# Tuning a nanobody against a four-helix bundle

The target is a four-helix bundle protein from Verrucomicrobiota.

Target sequence: MSHHHFEELEVWKRSCRLSVEVLQLVEGMTLWALRDQIARSCISVPSNIAEGAERETDKEFRRFLNIAKGSAGELRTQLFIGTKAGYFDPEITKKLTTEAKEISNMIQGLSKTLKIPE

Starting nanobody, numbered sequentially along the chain: EVQLVESGGGLVQPGRSLTLSCAASGFTFSTAHMTWYRQAPGKQRELVAFIVKTTTYYADSVKGRFTISRDNAKNSIYLQMNSLRPEDTALYYCAAFAEISPGSGRRRKYWGQGTQVTVSS

Predicted starting complex, target first:
Amino acid sequence: MSHHHFEELEVWKRSCRLSVEVLQLVEGMTLWALRDQIARSCISVPSNIAEGAERETDKEFRRFLNIAKGSAGELRTQLFIGTKAGYFDPEITKKLTTEAKEISNMIQGLSKTLKIPE
Amino acid sequence: EVQLVESGGGLVQPGRSLTLSCAASGFTFSTAHMTWYRQAPGKQRELVAFIVKTTTYYADSVKGRFTISRDNAKNSIYLQMNSLRPEDTALYYCAAFAEISPGSGRRRKYWGQGTQVTVSS
């Protein structure tokens, strides 16, 4: 089952919502290098879920889910760095990093449901 | 000078509604991250809701009953509190995470003095 209607996946919906929330958080940051990295990482999560779901095989879907999970980890790291550097309110980023961790767990769970012929 | 002035608190019966307001000055309001907190006697201050541009968050205890909103033209945020319960009794604070100076990128948290909400029969 390599083709999924990714718009129906809860993990895709939540990662899109998280991406919008993160983009609004970093809007107007003067440290543009960090802002740009955070923007890329948050968008990469739902983008890789969608791309994997559009691939022909579940093996490819799992590969893109692994990339998406990695991007969720990058996002959590970058939010931590920005918080320690004084750009973000720690109570706001705590909610965002908690959601990113939950999304990472959902990606892992989805990946485990895939049957990969080896 | 940064100022945050809360208003709209009072004594209300359970099940009723209140709207809290927070008027802000002394910083660039449109880029500030705005938050409502509350603190009941003998308890730690807790996050109630925040708004960053159009993104909102609510604590589980108030989700579905409270609504945060902002009006950049009036430099104000609001907390609409519906279906109030005795456990909502607290001193409610407005807070802003705002740039120290315009364009600096570095932010500081500023606090209001609070407005009391008491929900009692």

Every structure and binding effect here is a computer prediction, not a measurement.

## The CDR2 and CDR3 loops

Q: Binder Thr54 and Tyr57, in CDR2, hydrogen-bond to target Gln24 and Lys95, respectively. Where does Thr54→Gln + Tyr57→Gly belong: stronger, weaker or unchanged?

A: Far weaker, by prediction. No reliable binding arrangement emerges. Disturbing two contacts with the target's helices may be too much, though neither change can be singled out.

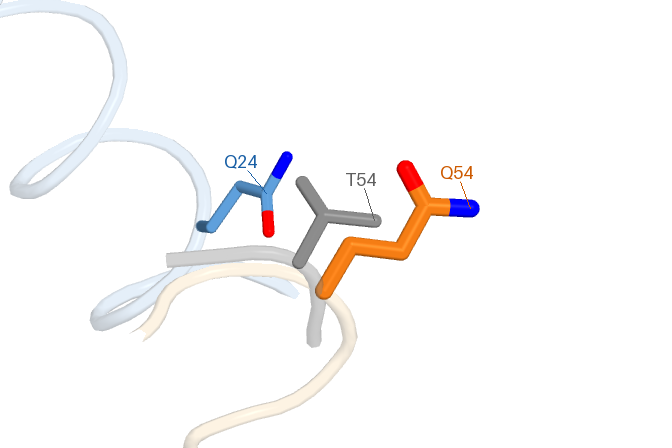
Thr54→Gln near target Gln24, with the old side chain gray, the new one orange and target residues blue. These views use one predicted model apiece and draw its polar contacts as dashes; some don't hold up in repeat predictions, and the text doesn't count them.

Q: Binder Thr54 bonds to target Gln24 through both backbone and side chain, while Phe97, in CDR3, rests against target loop residues Tyr87, Phe88 and Asp89. How does Thr54→Tyr + Phe97→Ile rate?

A: Harmful to predicted binding. Tyr54 keeps only the backbone bond, and Ile97 misses target Tyr87. New contacts form elsewhere, but binder Tyr57 loses its bond to target Lys95. The lost hydrogen bonds may outweigh the gains.

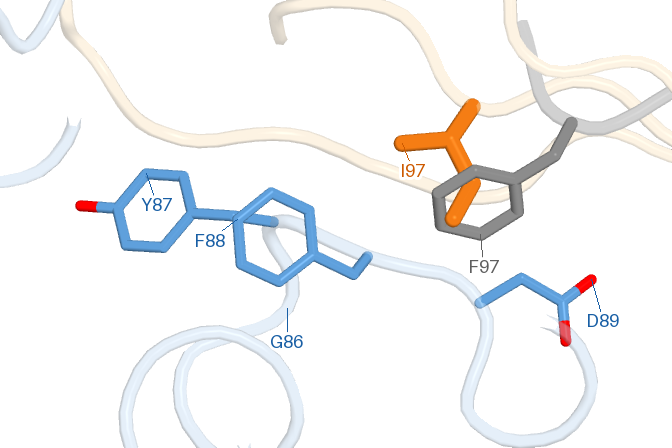
Phe97→Ile beside target Gly86, Tyr87, Phe88 and Asp89.

Q: Binder Phe97 lies against that loop, while Arg107, also in CDR3, grazes target Gly86 and Tyr87. What should we expect from Phe97→Ser + Arg107→Ile?

A: Expect roughly unchanged binding. Ser97 hydrogen-bonds to target Asp89, while Ile107 covers target Tyr87, Phe88 and Asp89 and bonds backbone to backbone with Gly86. Isoleucine may replace some of the ring's packing.

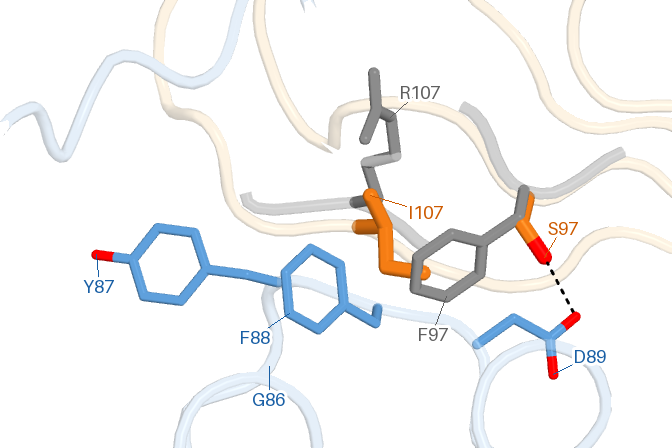
Phe97→Ser + Arg107→Ile along target Gly86 through Asp89.

Q: In CDR2, binder Val52 touches target Gln24 and Ile92, and Lys53 forms a salt bridge with target Glu27. Does Val52→Arg + Lys53→Ser hurt?

A: Yes, predicted binding falls sharply, and the nanobody's placement becomes uncertain. Arginine may crowd a partly hydrophobic spot just as serine removes a charge pair.

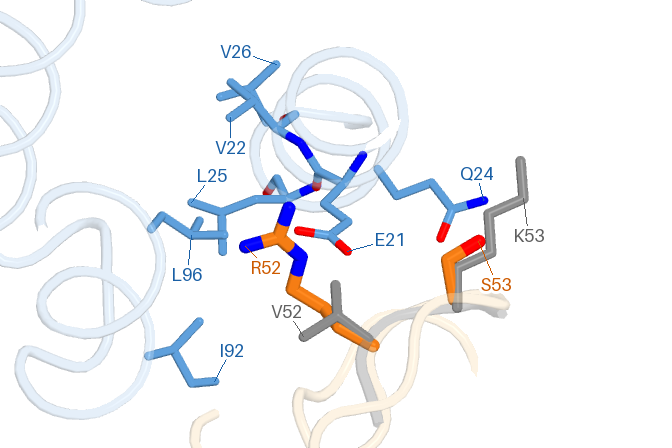
Val52→Arg + Lys53→Ser overlaid on the baseline pose, near target Gln24, Leu25 and Ile92.

Q: Binder Phe97 contacts target Tyr87 through Asp89, and Gly103, in CDR3, brushes target Thr30. Would a Phe97→Ser + Gly103→Arg variant beat the baseline?

A: Probably not; they are predicted to be even. Ser97 only skims target Asp89, and Arg103 stays peripheral. Binder Arg107 gains a backbone bond to target Gly86 and binder Lys109 settles against target Asp89, perhaps offsetting the missing ring.

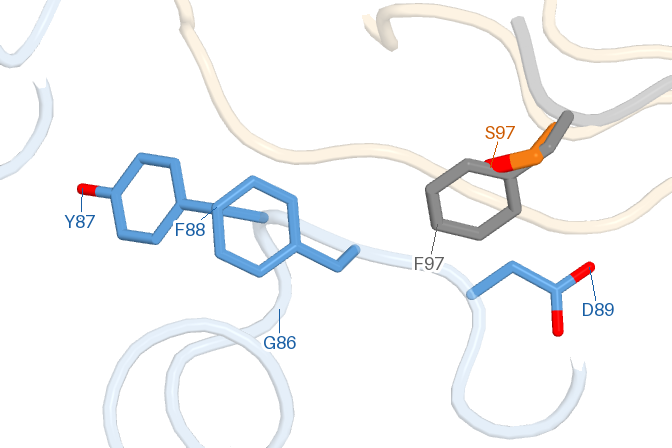
Phe97→Ser beside target Gly86 through Asp89.

## Around the rim and along the helix

Q: Binder Ser30, in CDR1, has no consistent target contact. Is Ser30→Arg better, worse or equivalent?

A: Equivalent in the prediction. Arginine finds no lasting partner in this setting either, which probably explains the tie.

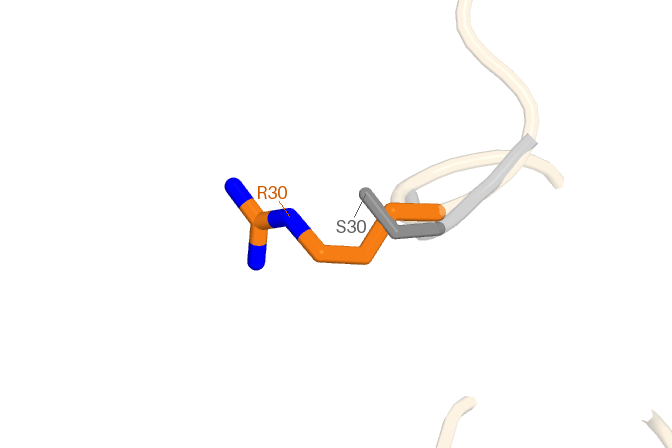
Ser30→Arg, with no target residue close enough to draw.

Q: In CDR3, binder Gly103 brushes target Thr30, and Arg106 skims target Ala85, Gly86 and Tyr87. Does Gly103→Ser + Arg106→Gln count as stronger, weaker or unchanged?

A: Unchanged, as modelled. Ser103 has no regular partner, while Gln106 bonds to the backbone of target Ala85 and leans on Tyr87. Binder Arg107 also bonds to target Gly86. Why these additions bring no gain is unclear.

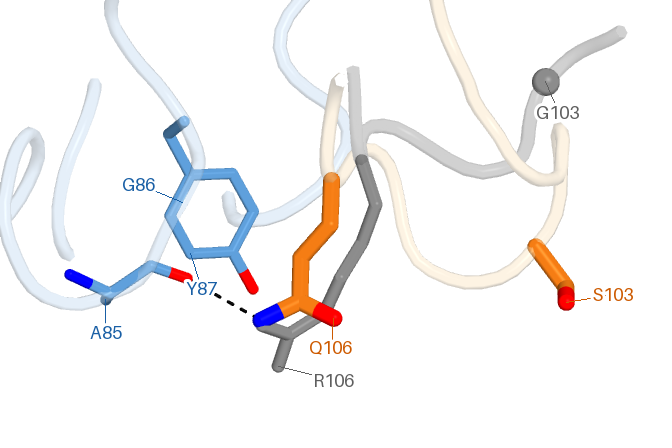
Gly103→Ser + Arg106→Gln with target Ala85, Gly86 and Tyr87.

Q: Binder Lys53 pairs with target Glu27, and Thr54 bonds to target Gln24. How does Lys53→Asn + Thr54→Glu rate?

A: Very harmful to computed binding, with no dependable pose. Removing a positive charge and adding a negative one near target Glu27 may turn attraction into repulsion. The starting design remains the baseline.

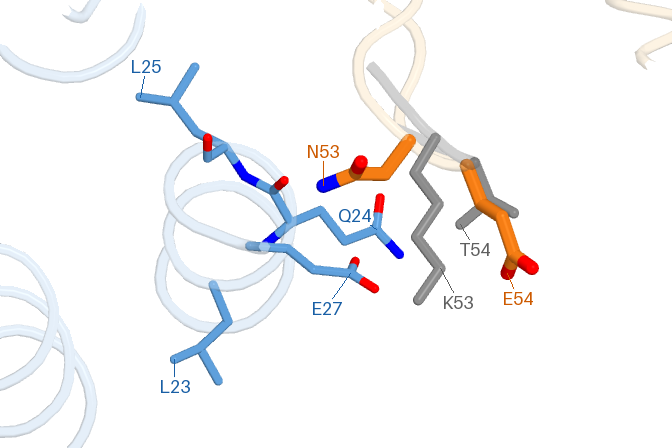
Lys53→Asn + Thr54→Glu overlaid on the baseline pose, near target Gln24 and Glu27.

## CDR1 and its neighbors

Q: Binder His33, in CDR1, touches target Ile92, while Glu99, in CDR3, has no stable contact. What should we expect from His33→Gln + Glu99→Pro?

A: Expect stronger binding; this variant becomes the baseline. Gln33 fits against target Leu25 and Ile92 and hydrogen-bonds to the backbone of target Tyr87 and Asp89. Binder Thr31 now meets target Glu27, and binder Arg107 bonds to target Gly86.

Glutamine's amide can both donate and accept hydrogen bonds, which plausibly suits exposed loop backbone. Pro99 makes no lasting contact but could stiffen CDR3, so the credit cannot be divided.

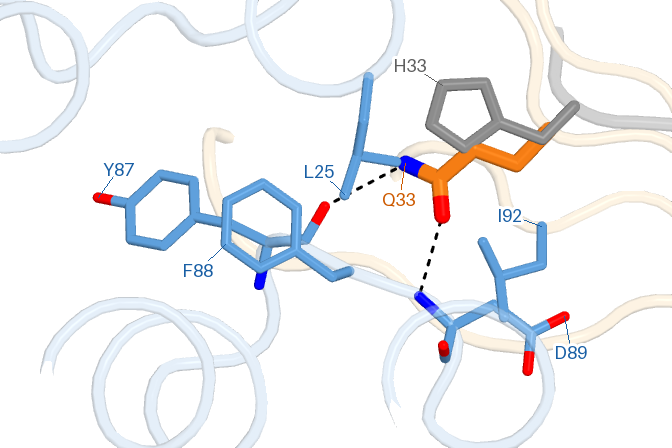
His33→Gln among target Leu25, Tyr87, Asp89 and Ile92.

Q: Binder Ser30 still lacks a target partner. Does Ser30→Arg hurt on this baseline?

A: No, it improves predicted binding and is carried forward. Arg30 now forms a salt bridge with target Glu27. The same change was neutral earlier, so its value seems to depend on context, perhaps on how CDR1 sits.

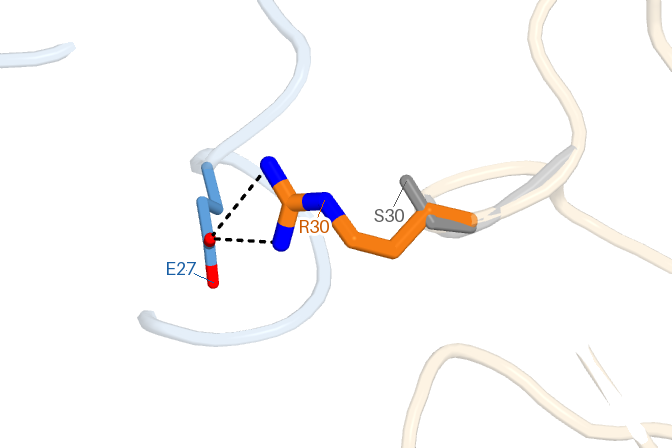
Ser30→Arg beside target Glu27.

Q: Binder Gln33 touches target Leu25 and Ile92 and bonds to the target's loop backbone. Would Gln33→Phe beat the baseline?

A: No, it is predicted to fall far short, without a convincing bound arrangement. Phenylalanine cannot make the amide's hydrogen bonds, and its ring may be too bulky here.

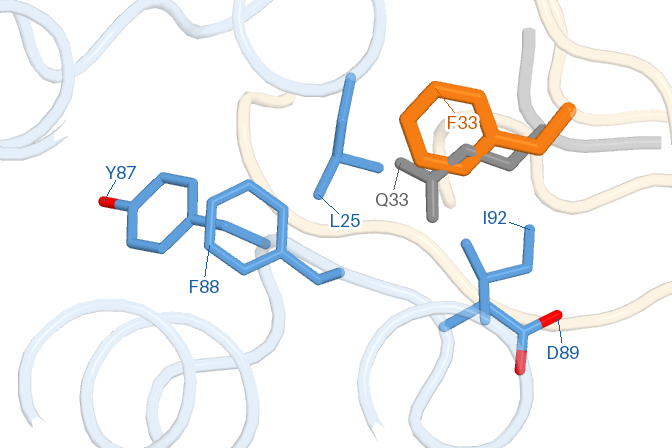
Gln33→Phe among target Leu25, Tyr87, Asp89 and Ile92.

Q: Binder Gln33 bonds to target Tyr87 and Asp89, while Val52 now only grazes target Gln24, Leu25 and Ile92. Is Gln33→His + Val52→Ile better, worse or equivalent?

A: A worse binder, by prediction. Ile52 sits more snugly against those three residues, and His33 bonds to the backbone of target Leu25 instead of the loop. Binder Lys109 gains a salt bridge to target Glu91, while binder Phe97 loses touch with target Gly86. The gains apparently do not make up for the lost loop bonds, although Ile52 could share the blame.

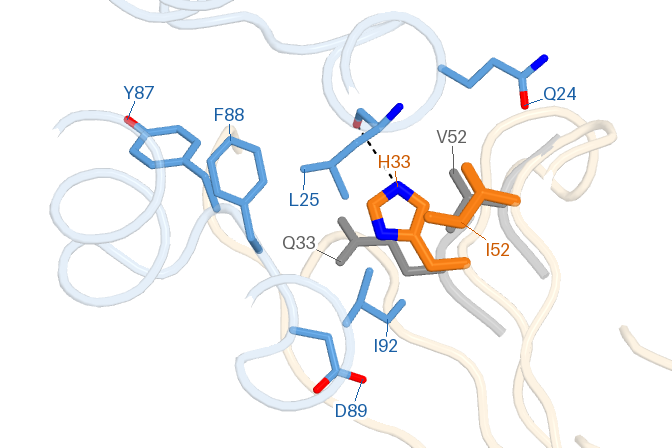
Gln33→His + Val52→Ile with target Gln24, Leu25, Tyr87, Asp89 and Ile92.

## The target's loops and adjoining helices

Q: Binder Phe97 spans target Gly86 through Asp89, and Arg106 lightly touches target Ala85 and Gly86. Where does Phe97→Met + Arg106→Pro belong: stronger, weaker or unchanged?

A: Stronger, as computed, and both changes join the baseline. Met97 lies against target Phe88 and Asp89, Pro106 stays at the fringe, and binder Gln33 gains contact with target Phe88. Flexible methionine may let Gln33 settle in, or proline may steady CDR3; this variant cannot separate the two.

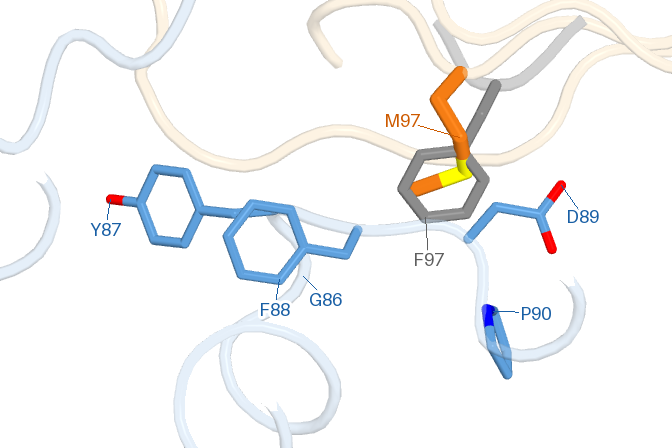
Phe97→Met beside target Gly86 through Pro90.

Q: Binder Gln33 now adds target Phe88 to its packing partners while keeping its loop bonds, and Val52 skims target Gln24, Leu25 and Ile92. How does Gln33→Ile + Val52→Arg rate?

A: Very harmful to predicted binding, leaving no trustworthy contacts to inspect. Isoleucine's side chain cannot hydrogen-bond, and arginine may be too large for valine's place. Either could be responsible.

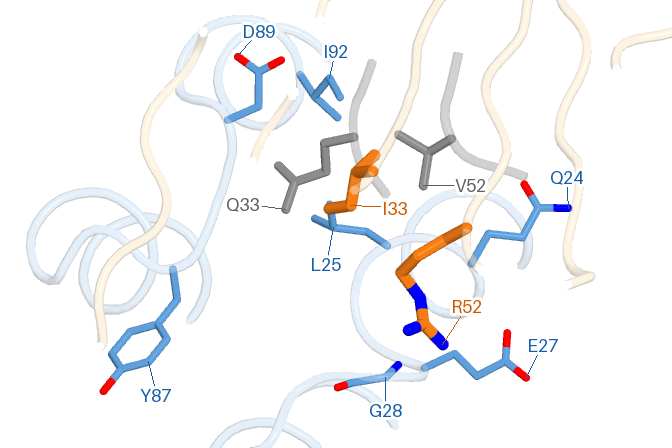
Gln33→Ile + Val52→Arg with target Gln24, Leu25, Tyr87, Asp89 and Ile92.

Q: Binder Arg30 pairs with target Glu27, and Arg107 bonds backbone to backbone with target Gly86. What should we expect from Arg30→Ser + Arg107→Gln?

A: Expect about the same binding, so the baseline keeps both arginines. Gln107 preserves the bond, which needs no particular side chain. Ser30 loses the salt bridge, and the contacts do not explain why that costs so little here.

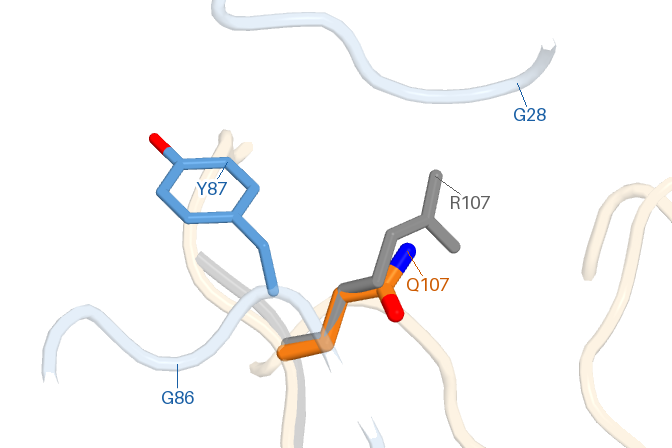
Arg107→Gln with target Gly28, Gly86 and Tyr87.

Q: Binder Thr31, in CDR1, rests against target Glu27 and Gly28, where a helix gives way to a loop. Does Thr31→Pro hurt?

A: Yes, modelled binding drops steeply. Pro31 keeps contact with target Gly28 but loses Glu27. Proline restricts the backbone and lacks an amide hydrogen, so it may also distort CDR1.

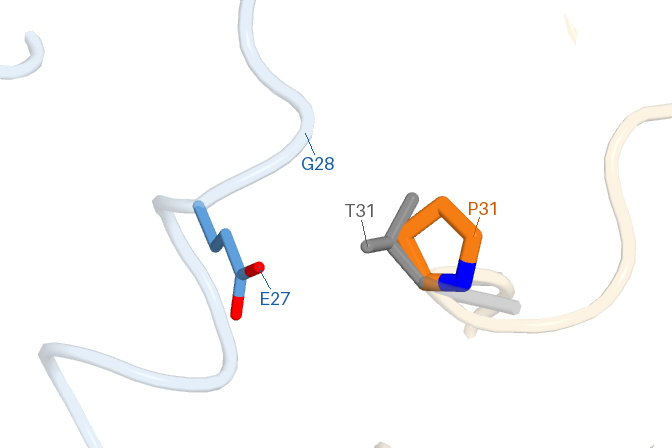
Thr31→Pro beside target Glu27 and Gly28.

## The whole interface

The best design carries Ser30→Arg + His33→Gln + Phe97→Met + Glu99→Pro + Arg106→Pro. It is predicted to bind far better than the start, with a confidently modelled interface.

Final sequence: EVQLVESGGGLVQPGRSLTLSCAASGFTFRTAQMTWYRQAPGKQRELVAFIVKTTTYYADSVKGRFTISRDNAKNSIYLQMNSLRPEDTALYYCAAMAPISPGSGPRRKYWGQGTQVTVSS

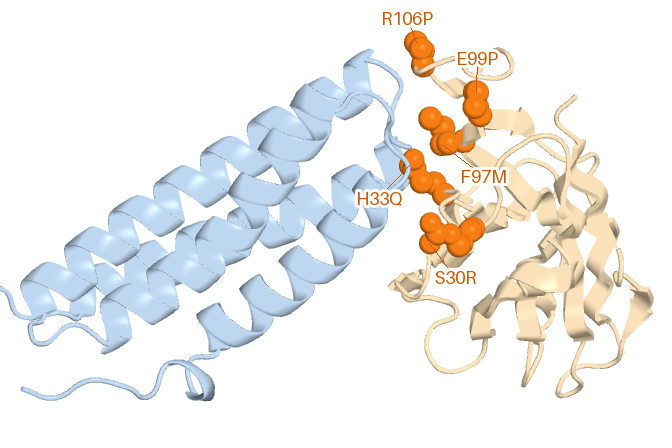
The final complex, with the target pale blue, the binder pale orange and side chains that differ from the start as orange spheres.

What does this target want? The predictions favor glutamine at binder position 33, where it can lie against target Leu25, Phe88 and Ile92 while bonding to loop backbone. In CDR2, they favor a positive Lys53 opposite target Glu27 and small hydroxyl-bearing residues, Thr54 and Thr55, at target Gln24. The binder's aromatic Tyr37, Phe50 and Tyr57 cover the helix bearing target Glu91, Ile92 and Lys95, though their individual contributions are untested.

Along the target's Gly86 to Asp89 loop, the favored binder offers flexible, hydrophobic Met97, a backbone bond from position 107 and positive Lys109, with prolines at 99 and 106. Position 97 need not be aromatic, and Arg30 helps only in some settings.

The predictions argue most directly against phenylalanine at binder position 33 and proline at 31. Paired changes also suggest avoiding arginine at 52, loss of the positive charge at 53, and larger or acidic residues at 54.